Designing a minibinder for a transcriptional regulator

The target is a transcriptional regulator, or possibly one domain of it: MQHNQTQQYNGYAIQPSAHRLPDGSYSSNLLLEPIDSRCADRRYQFYSLDYFPSERQALQHSARWARNWVDTRG

The starting binder has this sequence: MSLEELKREALRLAREGEATDALHRAHIEIARQLGVEVKNPADLIFEYKLNRDELVLYRKGPDGKLEEMVRIRARRAQ

The two are predicted to dock like this:
């Protein structure tokens, strides 16, 4: 069983995703949801964080970007 | 397609939660119609705020900080 898994990090559920563009590159995308229901109004979806030649690279970037976002947004 | 039509379409697409070709093309075209020089498409990020049904286009600065370019709300008739 393999997939872009939802991850938990410092109070957020992280769902990375990638989309294949017509030129064969992959856009890096991301859904962030706070796990704490009191913060449910802080759900974020990011599109086109960066572009990569493979789906795996795009997914890895989304996950790393998300962790950095959580660490730095405070 | 006009800027206002592009904004409505981008919001609708982002709400669906799919990073489609259409959404990718929309953010580039919106920046172009606003007169913003986009040298690298990776400098443009859409953020959809699910609880507010609101789409924000950012430009990524050299330090990685996001500069808001336009904010699109579902209730905009204009």
């Amino acid at each position: 069983m393999q997939h872009n898994q939802t991850q938990q990090y410092n109070g957020y559920a992280i769902q990375p995703s990638a989309h294949r563009l017509p030129d064969g590159s992959y856009s890096s995308n991301l859904l962030l949801e706070p796990i704490d229901s009191r913060c449910a109004d802080r759900r974020y979806q990011f599109y086109s964080l960066d572009y990569f030649p493979s789906e795996r690279q795009a997914l890895q970037h989304s996950a790393r970007w998300a962790r950095n976002w959580v660490d730095t947004r405070g | 397609m006009s800027l206002e039509e592009l904004k409505r379409e981008a919001l609708r697409l982002a709400r669906e939660g799919e990073a489609t070709d259409a959404l990718h093309r929309a953010h580039i075209e919106i920046a172009r119609q606003l007169g913003v020089e986009v040298k690298n498409p990776a400098d443009l990020i859409f953020e959809y705020k699910l609880n507010r049904d609101e789409l924000v286009l950012y430009r990524k600065g050299p330090d990685g900080k996001l500069e808001e370019m336009v904010r699109i709300r579902a209730r905009r008739a204009q």

All structures and outcomes here are computed predictions, with no experimental measurement behind them.

What happens with Y48->Q, at a binder strand residue whose backbone hydrogen-bonds to that of target Q45? The variant greatly underperforms the starting design in silico, and has no reliable placement on the target. Glutamine can make the same backbone bond, so that contact alone does not explain the loss.

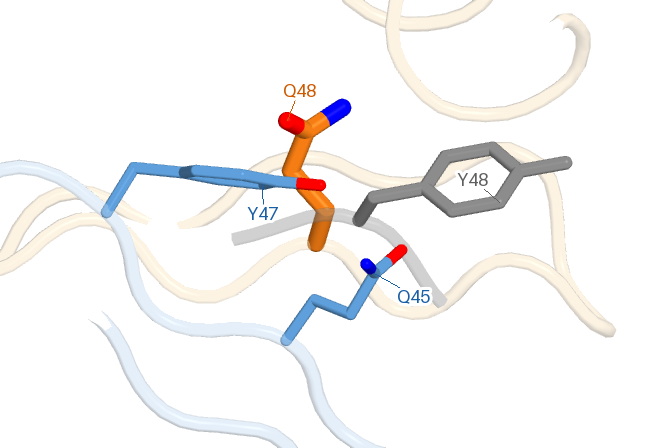
Y48->Q near target Q45 and Y47, with the old side chain gray, the new one orange and target residues blue. The close-ups each come from a single predicted structure, whose polar contacts are dashed; the discussion ignores those that don't recur across predictions.

How does F46->I fare, given that binder F46 pairs its backbone with target Y47 and packs against it? It falls far behind, and the complex becomes uncertain. Isoleucine is hydrophobic and suits strands, so the flat aromatic ring may be what matters.

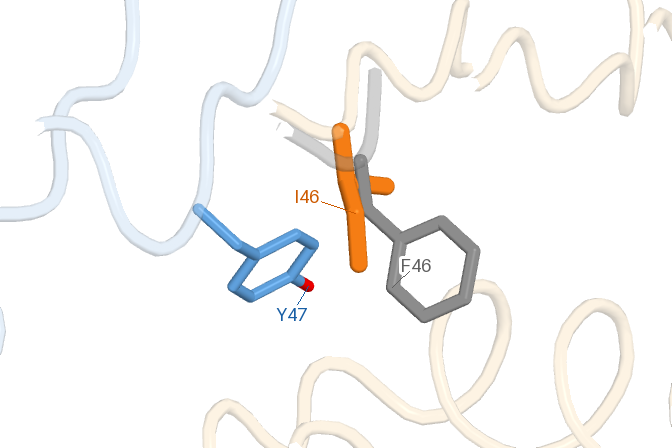
F46->I beside target Y47.

What about L50->Y, where the binder's loop leucine touches target L31, R43 and Y44 and pairs backbones with R43? This variant outperforms the start by a wide margin and becomes the incumbent. Tyrosine keeps the target R43 and Y44 contacts and trades L31 for Q45, while binder G17 loses its backbone bond to target Q45. A broad ring with a polar tip probably suits this largely polar patch better than leucine does.

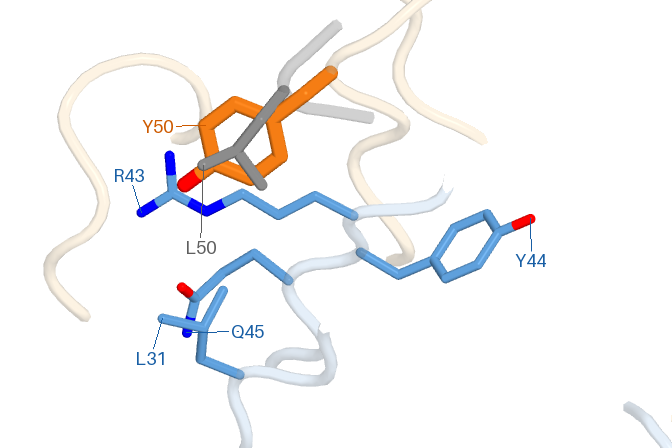
L50->Y among target L31, R43, Y44 and Q45.

Binder H24, in the second helix, rests against target L21 and Y51 and hydrogen-bonds to the latter. What does H24->N do? It underperforms badly. Asparagine retains the contacts with target Y51 but loses L21, suggesting that the hydrogen bond needs nonpolar packing alongside it.

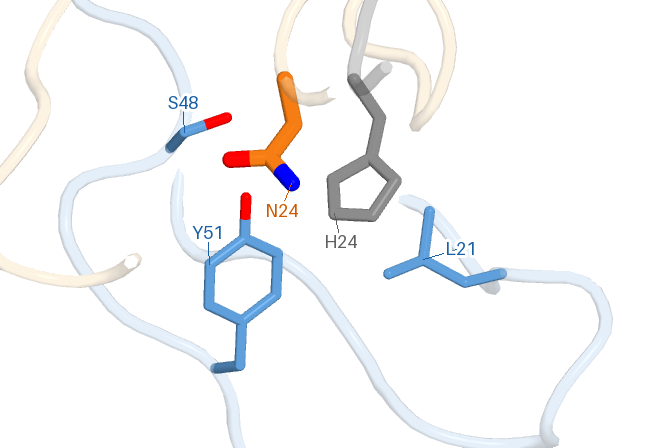
H24->N with target L21, S48 and Y51.

What follows from Y50->P/E68->I, which replaces the binder tyrosine lying along target R43 to Q45 and a third-strand glutamate with no lasting target contact? The variant drops far below the incumbent, with no dependable bound arrangement. Proline lacks both the aromatic ring and a backbone amide hydrogen, a plausible cause, although the two substitutions are not separated.

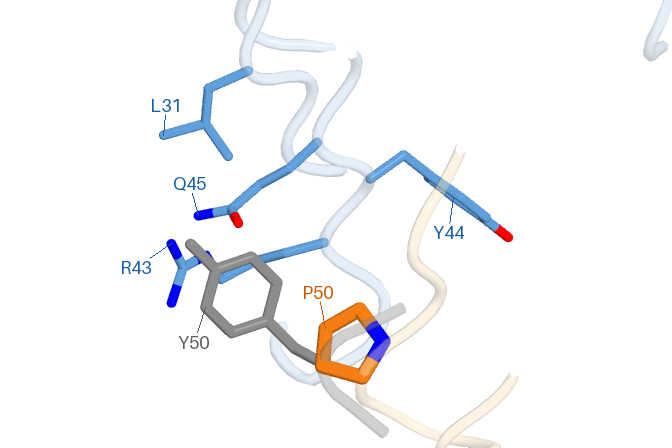
Y50->P with target L31, R43, Y44 and Q45.

How does F46->S play out, at the binder ring that lies against target Y47? It underperforms heavily in silico. Serine keeps the backbone bond but not the packing, and binder A19 loses target H19 and Y47. New contacts from binder T20 to target H19 and binder L44 to target S48 do not compensate. The ring seems to help seat the neighboring loop.

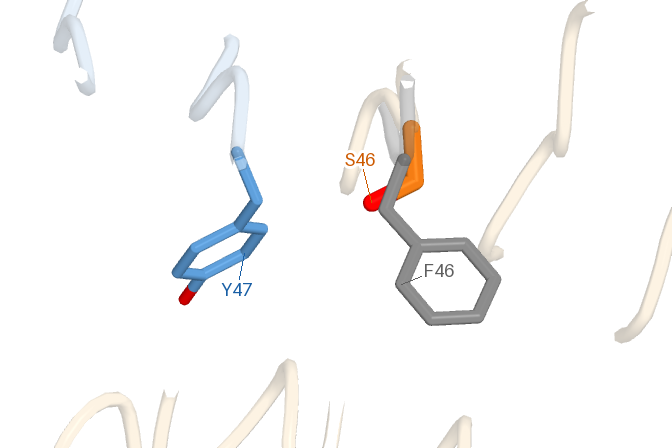
F46->S beside target Y47.

Binder loop residue E18 only grazes target Y47, and binder strand residue L44 only grazes target S48. What comes of E18->W/L44->N? The pair does far worse than the incumbent and cannot be placed with confidence. Such faint contacts offer no explanation, though the binder's own fold might be disturbed.

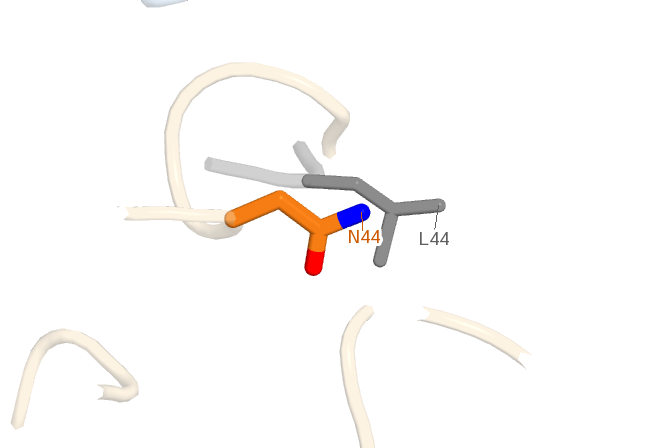
L44->N, with no target residue near enough to be drawn.

And E47->D, at a binder strand glutamate that leans on target F46? The predicted loss is large, and the docking is unresolved. The charge is unchanged, so the cause may be aspartate's shorter reach or its weaker preference for strands.

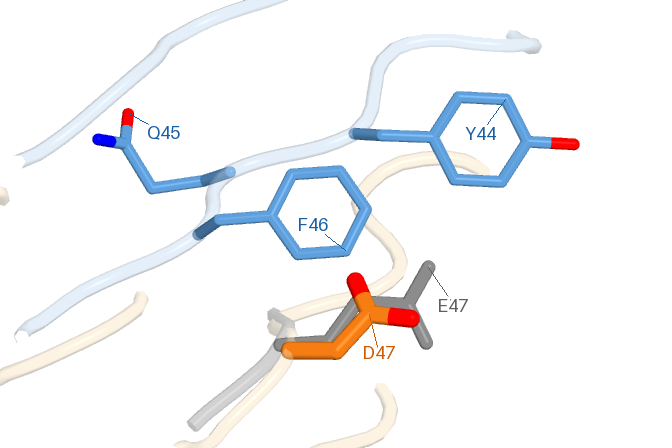
E47->D near target Y44, Q45 and F46.

In the binder's first loop, the G17 backbone now bonds to target Y47, while A19 touches target H19 and Y47 and bonds to H19 through its backbone. Where does G17->W/A19->N land? It lands far below the incumbent. Tryptophan spreads over target N29, L30, L31, Q45 and Y47, and binder T20 meets target H19, but the asparagine makes no stable contact. Binder A14 also stops packing against target Y47, and binder Y50 against target Y44. The added bulk may displace more useful contacts, though neither substitution can be blamed alone.

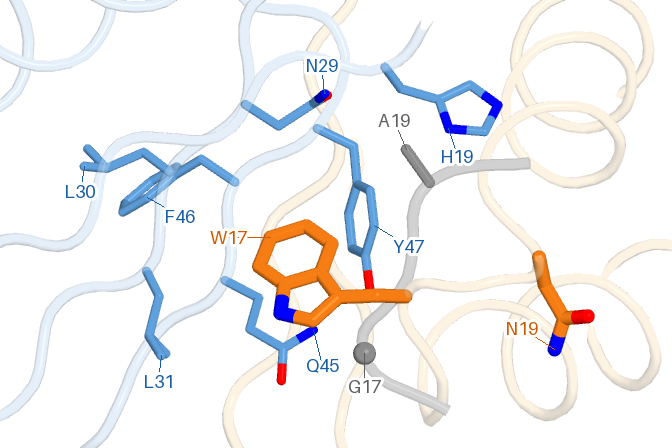
G17->W/A19->N with target residues including H19, N29, L31, Q45 and Y47.

What is the effect of E18->Q/I45->W, changing the binder glutamate that brushes target Y47 and the strand isoleucine that sits against target L49? The variant underperforms severely, and no trustworthy complex emerges. Tryptophan may be too large for this spot, but its effect is not isolated.

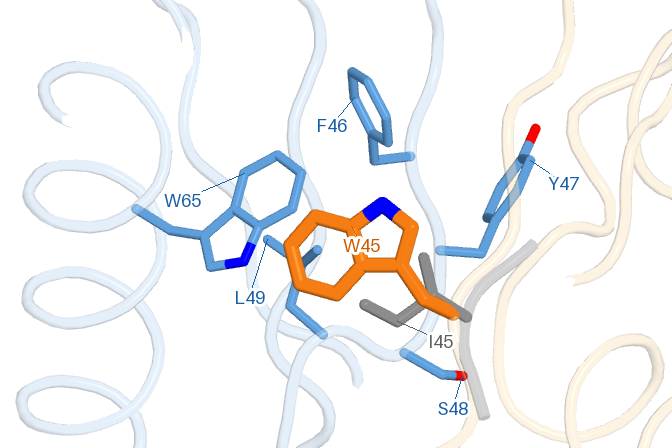
I45->W, laid onto the earlier design's pose, near target F46, Y47, S48, L49 and W65.

Binder D21, in the second helix, hydrogen-bonds to target H19 and touches target P22. What if it changes along with the isoleucine at target L49, in D21->V/I45->K? The result is much worse, with the binder's position left uncertain. Removing a side-chain hydrogen bond or putting charge against a leucine could each be responsible.

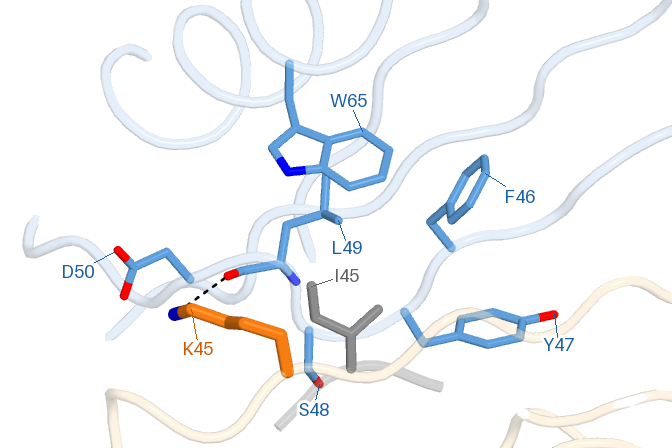
I45->K near target F46, Y47, S48, L49, D50 and W65.

How about A19->T/F46->I, altering two binder residues that contact target Y47, the alanine also meeting target H19? This too underperforms by a long way and yields no credible placement. F46->I was already damaging alone, and threonine evidently does not rescue it.

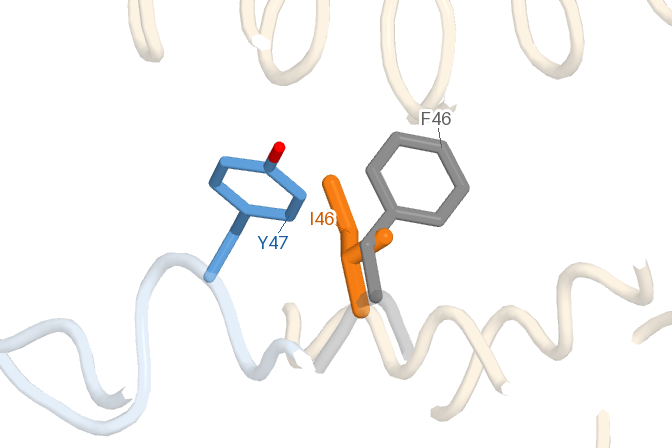
F46->I, from the paired variant, beside target Y47.

What does K49->N bring, where the binder's strand lysine lies against target Y44? It outperforms the incumbent in silico and is carried forward. Asparagine keeps that contact, and binder E47 now reaches target Y44 too. A shorter, neutral side chain may let its neighbor settle against the ring.

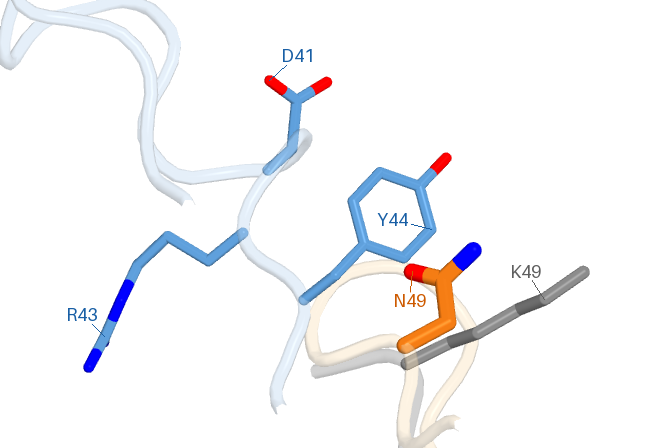
K49->N with target D41, R43 and Y44.

What then of N49->A, at the same contact with target Y44? The variant roughly matches the incumbent, so asparagine stays. Alanine still touches the tyrosine, suggesting that the earlier gain owed more to removing lysine than to adding an amide.

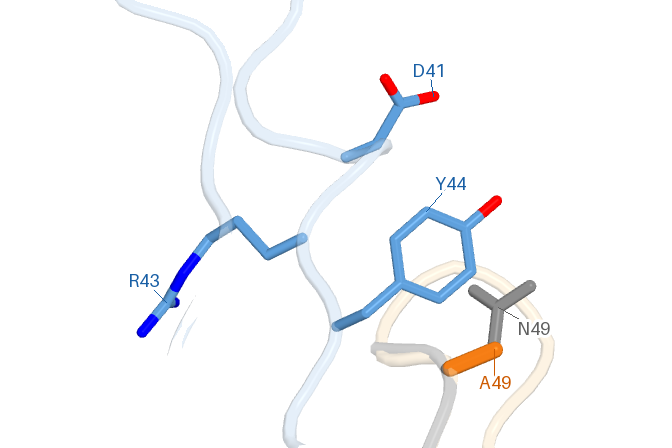
N49->A with target D41, R43 and Y44.

In the binder's loops, T20 skims target H19 and N51 rests on target D41. How does T20->S/N51->G compare? It outperforms the incumbent, and both substitutions are kept. Serine remains marginal, while glycine forms a backbone bond with target A40 and binder N49 gains a hydrogen bond to the backbone of target D41. Glycine's flexibility probably extends the pairing, although serine's share is unknown.

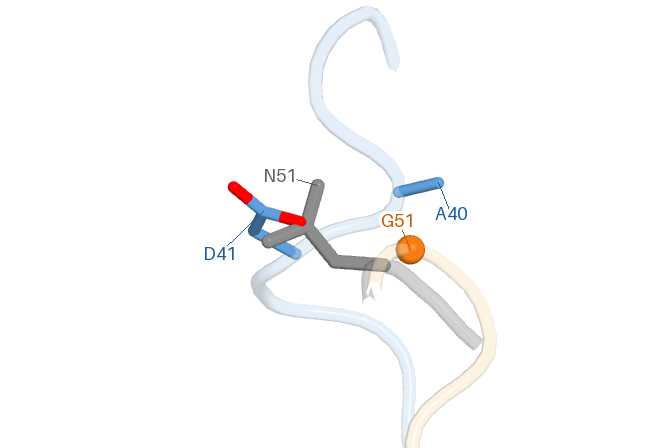
N51->G beside target A40 and D41.

What happens under I45->V, at the binder's contact with target L49? Predicted performance is about level, and isoleucine is retained. Valine reaches the same leucine, so either branched hydrophobic residue appears sufficient.

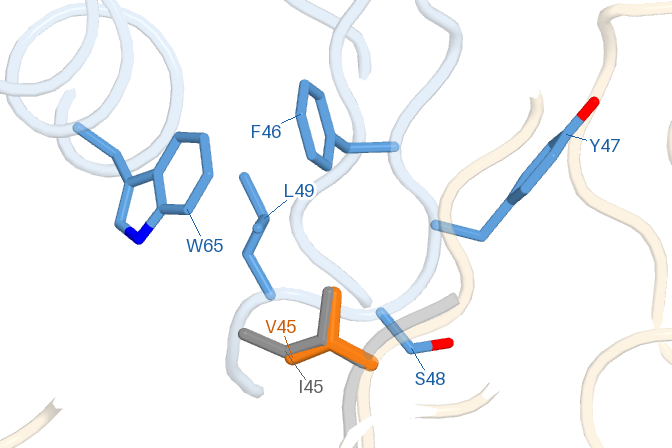
I45->V near target F46, Y47, S48, L49 and W65.

Where does E18->V leave things, given this binder loop residue's glancing contact with target Y47? It makes no appreciable difference and is not adopted. Valine is just as peripheral, which suggests that the charge here contributes little.

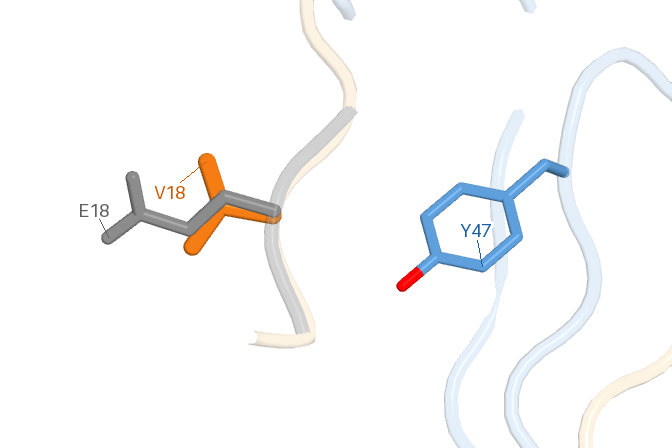
E18->V near target Y47.

What results from H24->N/E47->I, with binder H24 against target L21 and Y51, and binder E47 against target Y44 and F46? The variant runs about even with the incumbent, which stays. Isoleucine keeps both aromatic contacts, and this time asparagine touches target L21 and hydrogen-bonds to target S48 and Y51. Binder N49 gains a bond to target Y44, while binder A19 loses target Y47. Keeping the leucine contact may explain why H24->N is now tolerated, but either E47->I or the substitutions adopted in between could be responsible.

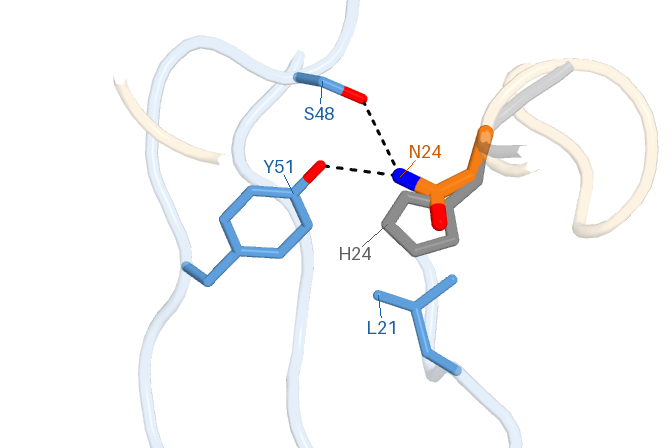
H24->N, from the paired variant, with target L21, S48 and Y51.

The best design overall carries T20->S/K49->N/L50->Y/N51->G and far outperforms the start in silico, with a confidently predicted interface: MSLEELKREALRLAREGEASDALHRAHIEIARQLGVEVKNPADLIFEYNYGRDELVLYRKGPDGKLEEMVRIRARRAQ

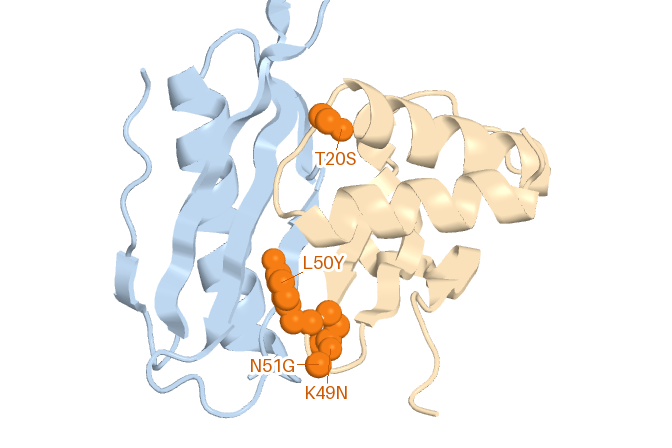
The whole final complex, with the target pale blue, the binder pale orange and side chains that differ from the start as orange spheres.

So what does this target want from a binder? The predictions favor a strand and loop that pair backbones with it, joining binder positions 46, 48, 50 and 51 to target Y47, Q45, R43 and A40 respectively. They favor aromatic side chains at binder 46, 48 and 50, a branched hydrophobic residue at 45, and a small neutral one at 49. Binder 47 appears to need enough side chain to cover target Y44 and F46, and glycine at binder 51 does well, at least alongside serine at 20.

Beside that strand, the favored designs keep binder G17 and A19 small near target Y47, binder D21 bonded to target H19, and binder 24 in touch with both target L21 and Y51. The predictions argue against trading away the aromatic rings or shortening binder E47 to aspartate. Less certainly, since these came in pairs, they also discourage proline at binder 50, tryptophan or lysine at 45, and extra bulk in the first loop.